Edits to a minibinder against a Paenibacillus phage portal protein

Target, the Paenibacillus phage portal protein (possibly one domain of it): MAATATKSMDLFMKGKAKQVVLEEVVVSKRYVDEEGNPIPFTLKAVDTKRIEELQDECTVPQFKKGKKIGEEIDWKRFACRLAVETTVYPNFRDQELLNSYGIVDPCELVKEILNVGGEYAELIQAVQRVNGFDTDFEELVDEAKN

Starting minibinder: SSDEFDPIKLFDLIAKKFGHKPGAPKILKDGKEYIDEAIKNGASQDELKSALAELHMMLSYAP

Predicted complex (target, then binder):
Amino acid sequence: MAATATKSMDLFMKGKAKQVVLEEVVVSKRYVDEEGNPIPFTLKAVDTKRIEELQDECTVPQFKKGKKIGEEIDWKRFACRLAVETTVYPNFRDQELLNSYGIVDPCELVKEILNVGGEYAELIQAVQRVNGFDTDFEELVDEAKN
Amino acid sequence: SSDEFDPIKLFDLIAKKFGHKPGAPKILKDGKEYIDEAIKNGASQDELKSALAELHMMLSYAP
Repeated sequence: MAATATKSMDLFMKGKAKQVVLEEVVVSKRYVDEEGNPIPFTLKAVDTKRIEELQDECTVPQFKKGKKIGEEIDWKRFACRLAVETTVYPNFRDQELLNSYGIVDPCELVKEILNVGGEYAELIQAVQRVNGFDTDFEELVDEAKN
Repeated sequence: SSDEFDPIKLFDLIAKKFGHKPGAPKILKDGKEYIDEAIKNGASQDELKSALAELHMMLSYAP
């Protein structure tokens, strides 16, 4: 019986997974509440299907002498799109927020809101951490110090 | 200054970490051109750190 027992699939049934945990991180101290406390950003891991869709959306054709010779991903734009997608609050796709800055591209908005003193780098690192990728960037920065 | 980082050394460390990936060569080539141009144009330490953080993230997702 034990040698031939089939493991139950019950623990993998729809609804059994623990909820994805939101992470709050103070990316910038320049945005404060009524009491003067920095307002944290709220980040949520992006699922695999959506990451693949983002990669596809950032895929651009390559041409040589007017002929399409292939496709490649605009990785710089993908990184920014993923940061926008990972950030639940502030919502960089919020139309009133975009209008306040006179900006139509959420990637342009995030860089404008975080335009001082390494704030964007802080967001990028938090996005990597929340999405389960390497978080050793600051260690590499420390190793590269003069 | 001991508090400043060397952007070329940081790029090289990132390249060492991710250089095994099949997708890395194109990303690293474009990234190096960007970093070299930014240095030439007088980019700040913060600007260079942001660009290199973004490069690190791009390479993390590369196949």

All structures and binding outcomes here are computed predictions, and none has been measured experimentally.

1. Versus the starting sequence, Ser50Met+Met57Lys+Ser60Tyr+Tyr61Ile is predicted to bind worse. In the parent's third helix, Met57 lies against target Ala79, Leu82, Ile124 and Val127, and Tyr61 against Ile51, Trp75, Phe78, Leu82 and Phe133. Neither replacement keeps a stable contact. Losing this hydrophobic packing probably outweighs Tyr60 reaching target Phe133, and the mutant is discarded.

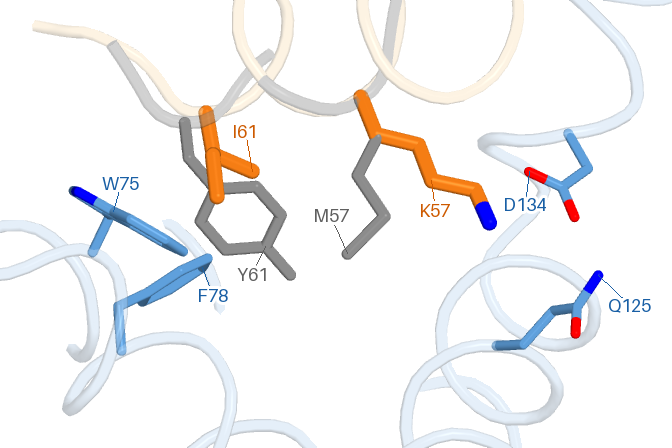
Tyr61Ile and Met57Lys near target Trp75 and Phe78, with the old binder overlaid on the new pose (old side chains gray, new orange, target residues blue). Each close-up shows one of several predicted models, with close polar atoms joined by dashes; a bond that most other predictions lack is treated as absent in the text.

2. Introducing Ser50Asn+Tyr61Phe is predicted to raise binding greatly. Ser50 only grazes the target, whereas Asn50 rests on target Tyr120 and hydrogen-bonds to the Ala121 backbone. Phe61 stays among target Ile51, Phe78, Leu82 and Phe133, a nonpolar site that may suit a ring without a hydroxyl. Either edit could be responsible, and both enter the parent sequence.

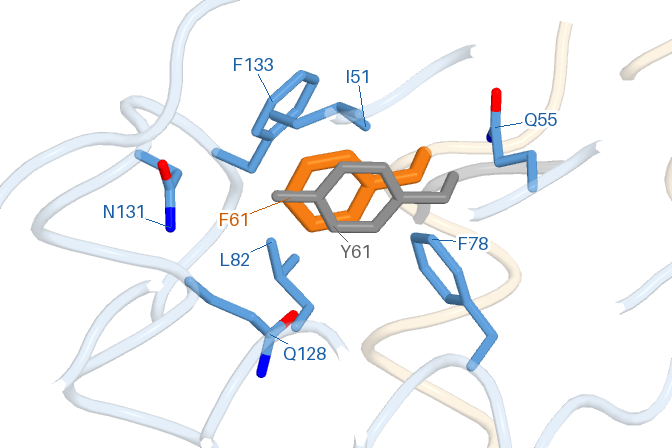
Tyr61Phe with target Ile51, Phe78, Leu82 and Phe133.

3. For Lys9Arg+Asp46Met+Asn50Gln+Met58Leu, predicted binding worsens sharply. Gln50 loses the hydrogen bond to target Ala121, perhaps because it is too long, while the other edited residues keep their partners. Binder Met57 and Phe61 also lose some contacts, but these changes hardly explain so large a drop. The parent stays.

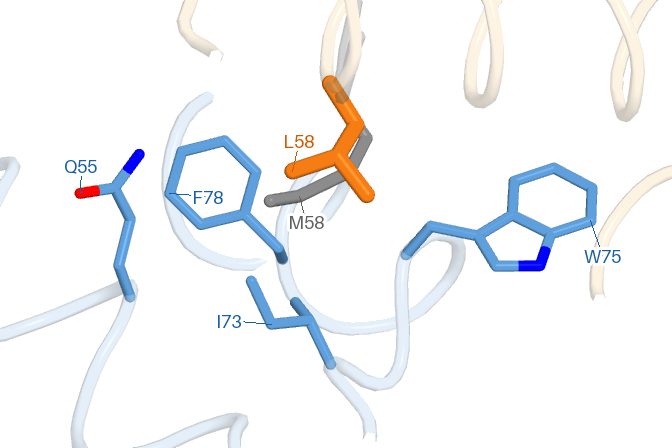
Met58Leu with target Ile73, Trp75 and Phe78.

4. After His56Asp, in the third helix, the predicted affinity is higher. Asp56 keeps contact with target Gln128 and Phe137 and trades a hydrogen bond to Asp136 for one to Thr135, while binder Ile14 reaches Phe137. A smaller side chain may fit better here, despite the like charge of target Asp136. The edit is carried forward.

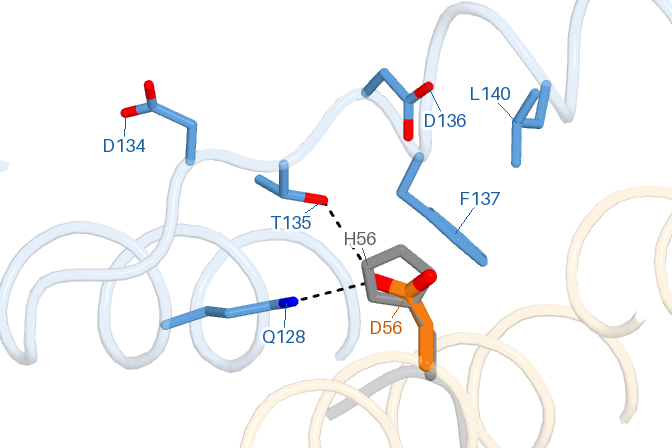
His56Asp with target Gln128, Thr135, Asp136 and Phe137.

5. Given Asn50Ser+Asp56His, the model expects greatly diminished binding. Both edits restore starting residues. Ser50 gives up the hydrogen bond to target Ala121, and with His56 back, binder Ile14 leaves target Phe137 and Ser60 loses its bond to Gln128. The parent keeps Asn50 and Asp56.

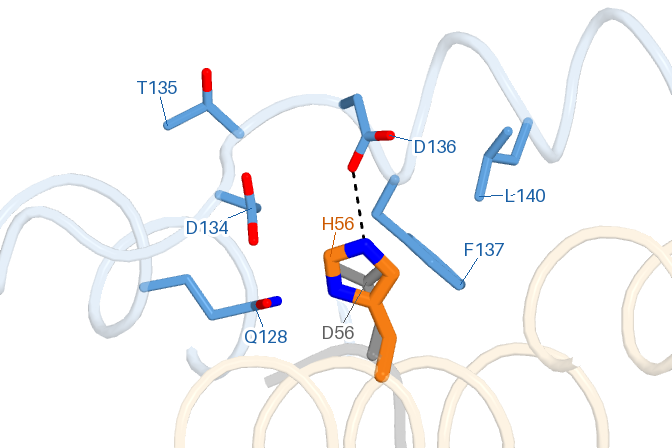
Asp56His with target Gln128, Asp134, Asp136 and Phe137.

6. Versus the parent sequence, Ser2Trp+Asp6Ile+Asp56Asn+Phe61His is predicted to bind far worse. The more polar His61 loses target Ile51 and Leu82, and Asn56 lacks the hydrogen bonds to Gln128 and Thr135. In the binder's N-terminal loop, Trp2 finds no lasting partner and Ile6 loses the backbone bond to target Ala144. Any of these may contribute, and none is kept.

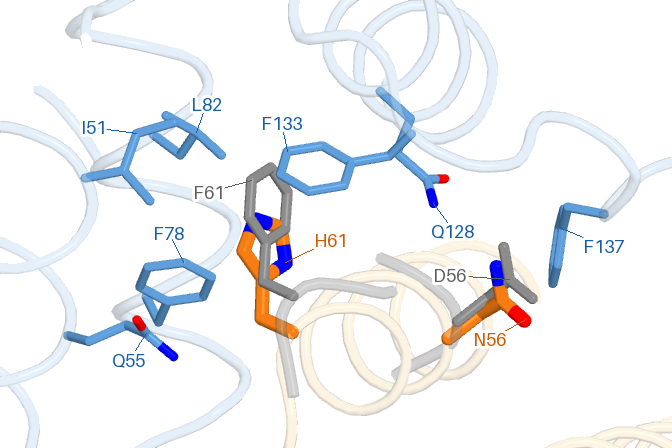
Phe61His and Asp56Asn with target Phe78, Gln128, Phe133 and Phe137.

7. Introducing Tyr34Phe, in the second helix, is expected to leave binding about the same. Both rings lie against target Trp75 and Lys76, suggesting that the hydroxyl adds little. Tyr34 stays.

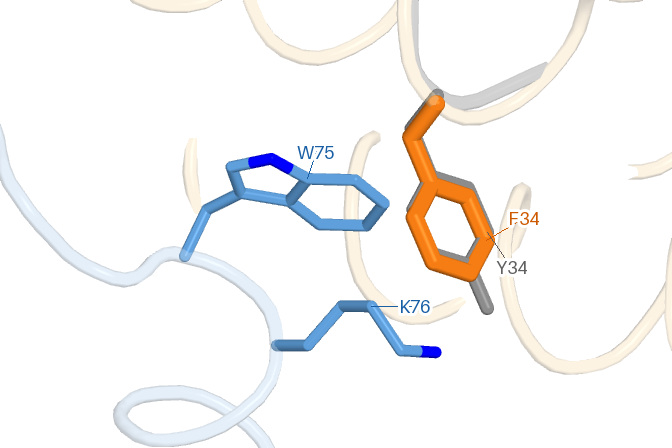
Tyr34Phe with target Trp75 and Lys76.

8. For Lys9Val, in the first helix, predicted binding holds. Valine still touches target Ala144 but cannot make lysine's hydrogen bond to the Glu143 backbone, which therefore seems dispensable. The parent is unchanged.

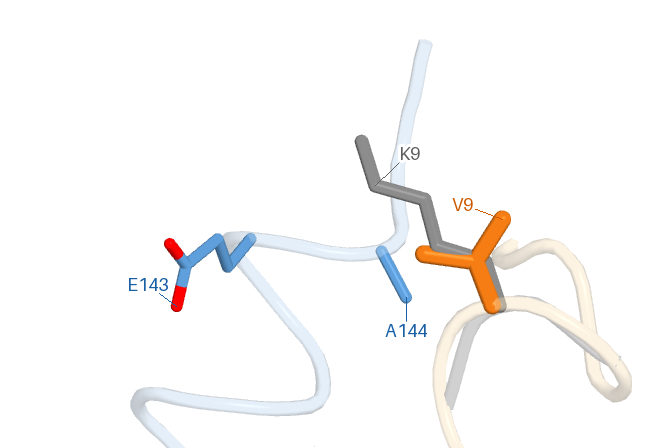
Lys9Val with target Glu143 and Ala144.

9. After Ser2Pro+Asp30Ser+Asn50Ser+Asp56Tyr, the predicted affinity is about the same. Ser50 again loses the bond to target Ala121, but Ser30 hydrogen-bonds to Glu72 and Trp75, and Tyr56 spreads over Gln128, Thr135, Phe137 and Leu140 while bonding to Asp136. Gains may offset losses, and small size alone evidently does not explain position 56. The mutant is not adopted.

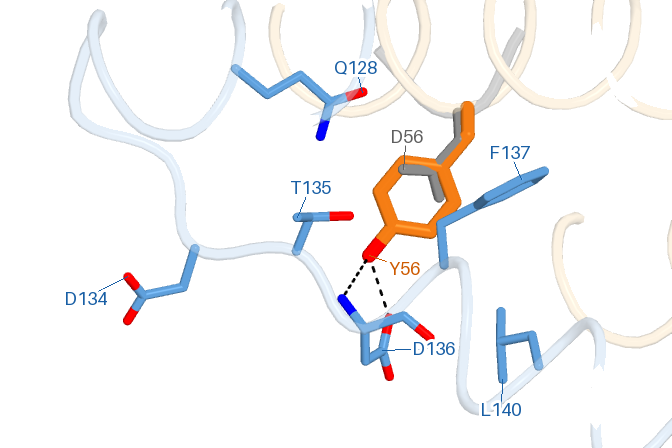
Asp56Tyr with target Gln128, Asp136, Phe137 and Leu140.

10. Given Ala51Val, the model expects essentially unaltered binding. The larger side chain, in the third helix, meets target Trp75, which alanine only brushes, but the added contact brings no clear benefit. Ala51 stays.

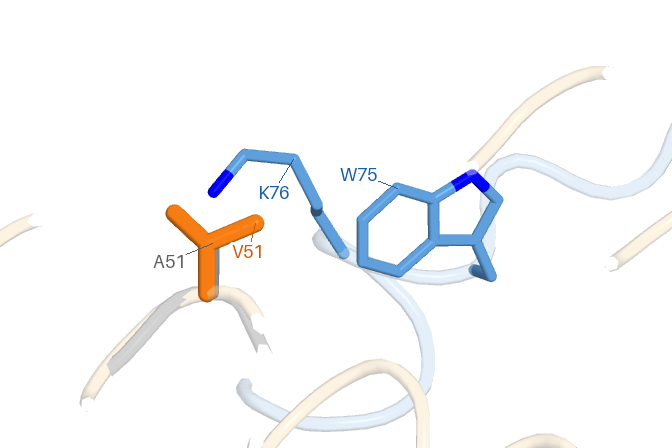
Ala51Val with target Trp75 and Lys76.

11. Versus the parent sequence, Ser1His+Lys9Tyr+Asp46Ser+Phe61Ser is predicted to bind worse. Ser61 hydrogen-bonds to target Gln55 but no longer reaches Ile51 or Leu82, and Ser46 largely lets go of Gly117. Tyr9 lies on target Glu143 and Ala144, while His1 has no stable partner. Underfilling the hydrophobic site at 61 is a plausible cause, and the mutant is dropped.

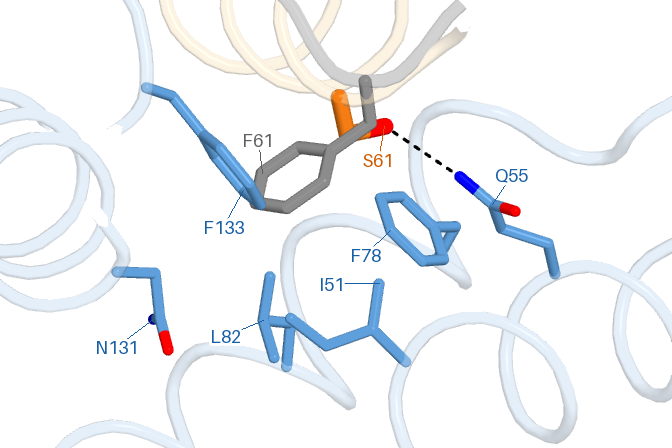
Phe61Ser with target Ile51, Gln55, Phe78 and Leu82.

12. Introducing Asp30Ser alone is expected to leave binding much as it is. This second-helix edit removes a negative charge beside target Glu72 and adds hydrogen bonds to Glu72 and Trp75. The chemistry looks favorable, so the contacts do not explain the flat result. The parent stands.

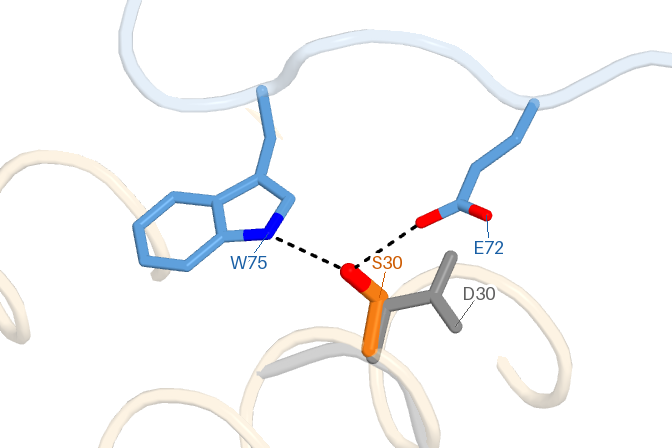
Asp30Ser with target Glu72 and Trp75.

13. For Lys9Val+Asp30Ser+Met57Leu+Met58Ala, predicted binding improves. Leu57 keeps target Ala79, Ile124, Val127 and Gln128 and exchanges Leu82 for Phe78. Ala58 touches only target Trp75, releasing Ile73 and Phe78, and binder Ile27 now meets Ile73 and Trp75. Because Val9 and Ser30 are each neutral alone, repacking around 57 and 58 is a likely source, though the edits may cooperate. All four are carried forward.

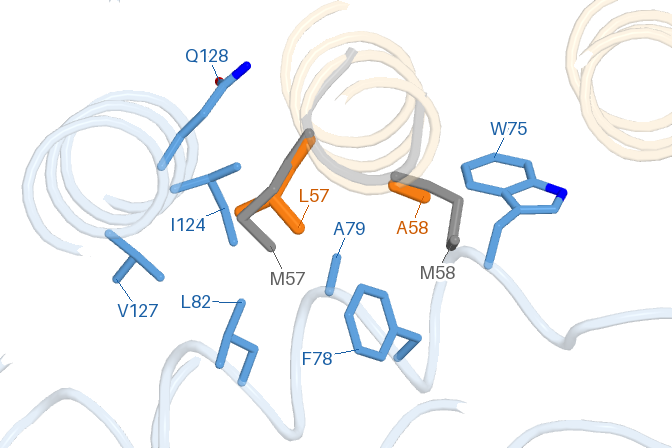
Met57Leu and Met58Ala with target Trp75, Phe78, Ile124 and Val127.

14. After Ser2Phe, the predicted affinity is about the same. Both residues merely skim target Lys145 and Asn146, so the ring apparently finds nothing to bury against. Ser2 stays.

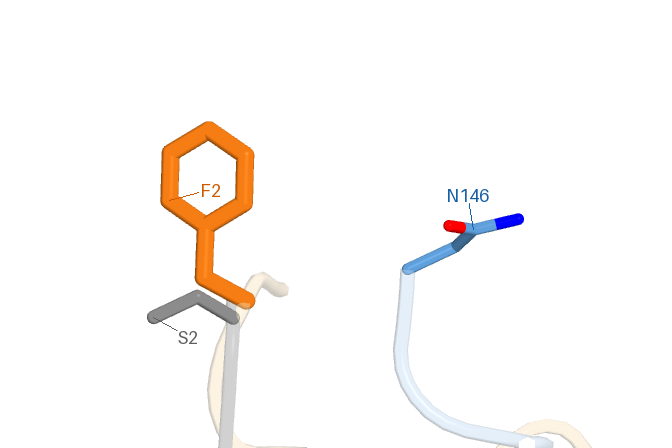
Ser2Phe with target Asn146.

15. Given Lys26Glu, the model expects roughly unaltered binding. This second-helix residue loses its hydrogen bond to the target Glu71 backbone and brings a like charge against Glu72. Solvent may screen the repulsion. Lys26 is retained.

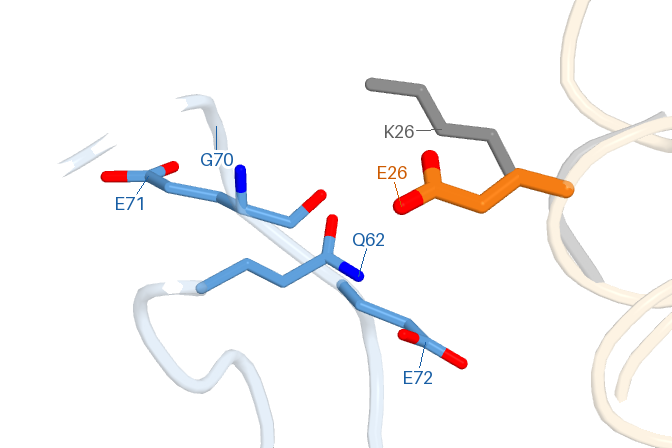
Lys26Glu with target Glu71 and Glu72.

16. Versus the parent sequence, Leu13Phe+Phe61Met is predicted to bind about equally well. Phe13, in the first helix, adds contact with target Ala144. Met61 loses target Ile51 but keeps Phe78, Leu82 and Phe133, suggesting that a long nonpolar chain can stand in for the ring. Neither edit is adopted.

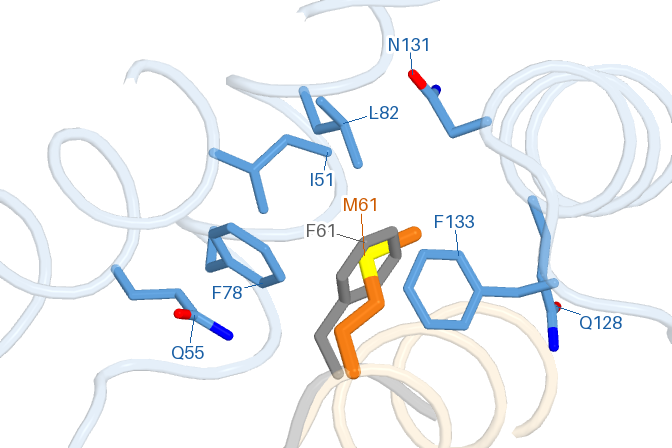
Phe61Met with target Ile51, Phe78, Leu82 and Phe133.

17. Introducing Asp56Ser is expected to leave binding essentially intact. Serine preserves the hydrogen bond to target Gln128 and the contact with Phe137, without a like charge near Asp136. The carboxylate thus appears unnecessary, but Asp56 remains.

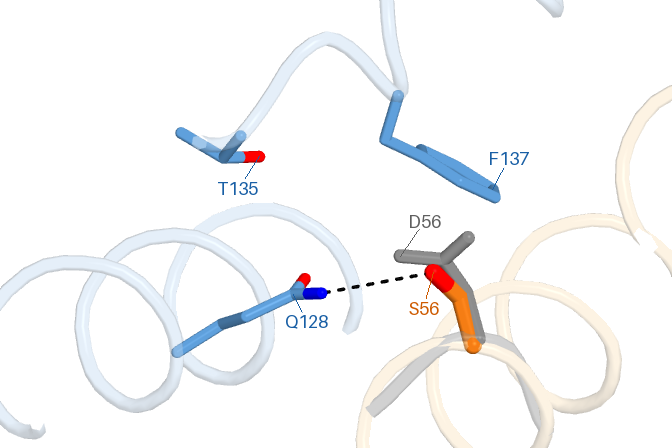
Asp56Ser with target Gln128, Thr135 and Phe137.

18. For Leu13Ala, predicted binding holds. Alanine still touches target Leu140 but loses Glu143, so bulk here seems to contribute little. Leu13 is kept.

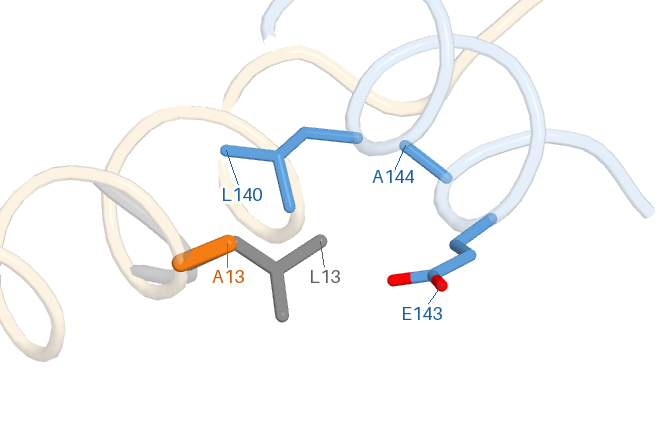
Leu13Ala with target Leu140, Glu143 and Ala144.

The best design is mutant 13, which carries Lys9Val+Asp30Ser+Ser50Asn+His56Asp+Met57Leu+Met58Ala+Tyr61Phe. It has a confidently modelled interface and is predicted to bind far better than the starting sequence.

Final minibinder: SSDEFDPIVLFDLIAKKFGHKPGAPKILKSGKEYIDEAIKNGASQDELKNALAELDLALSFAP

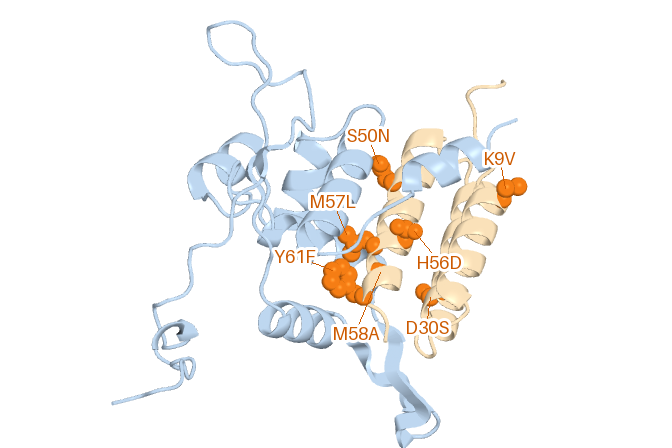
The final complex, with the target pale blue, the binder pale orange and side chains that differ from the start as orange spheres.

Against this target, the predictions favor an interface carried by the binder's third helix. Position 61 suits a large nonpolar residue, Phe or possibly Met, against target Phe78, Leu82 and Phe133. Position 57 suits Leu against target Phe78, Ala79, Ile124 and Val127, with a small Ala58 beside Trp75. Asn50 reaches the target Ala121 backbone, and Asp or Ser at 56 bonds to Gln128. Binder Glu54, which pairs with target Lys76 and Lys111, and Leu10, Lys49 and Ala53, which surround target Phe137, persist but are untested.

The predictions disfavor His56. They also argue against Lys57, Gln50 and Ile, His or Ser at 61, although each of these appears only alongside other edits. The single edits tried at binder positions 2, 9, 13, 26, 30, 34 and 51 barely move predicted binding, so an extra contact or a better charge match there is not in itself a reason to expect improvement.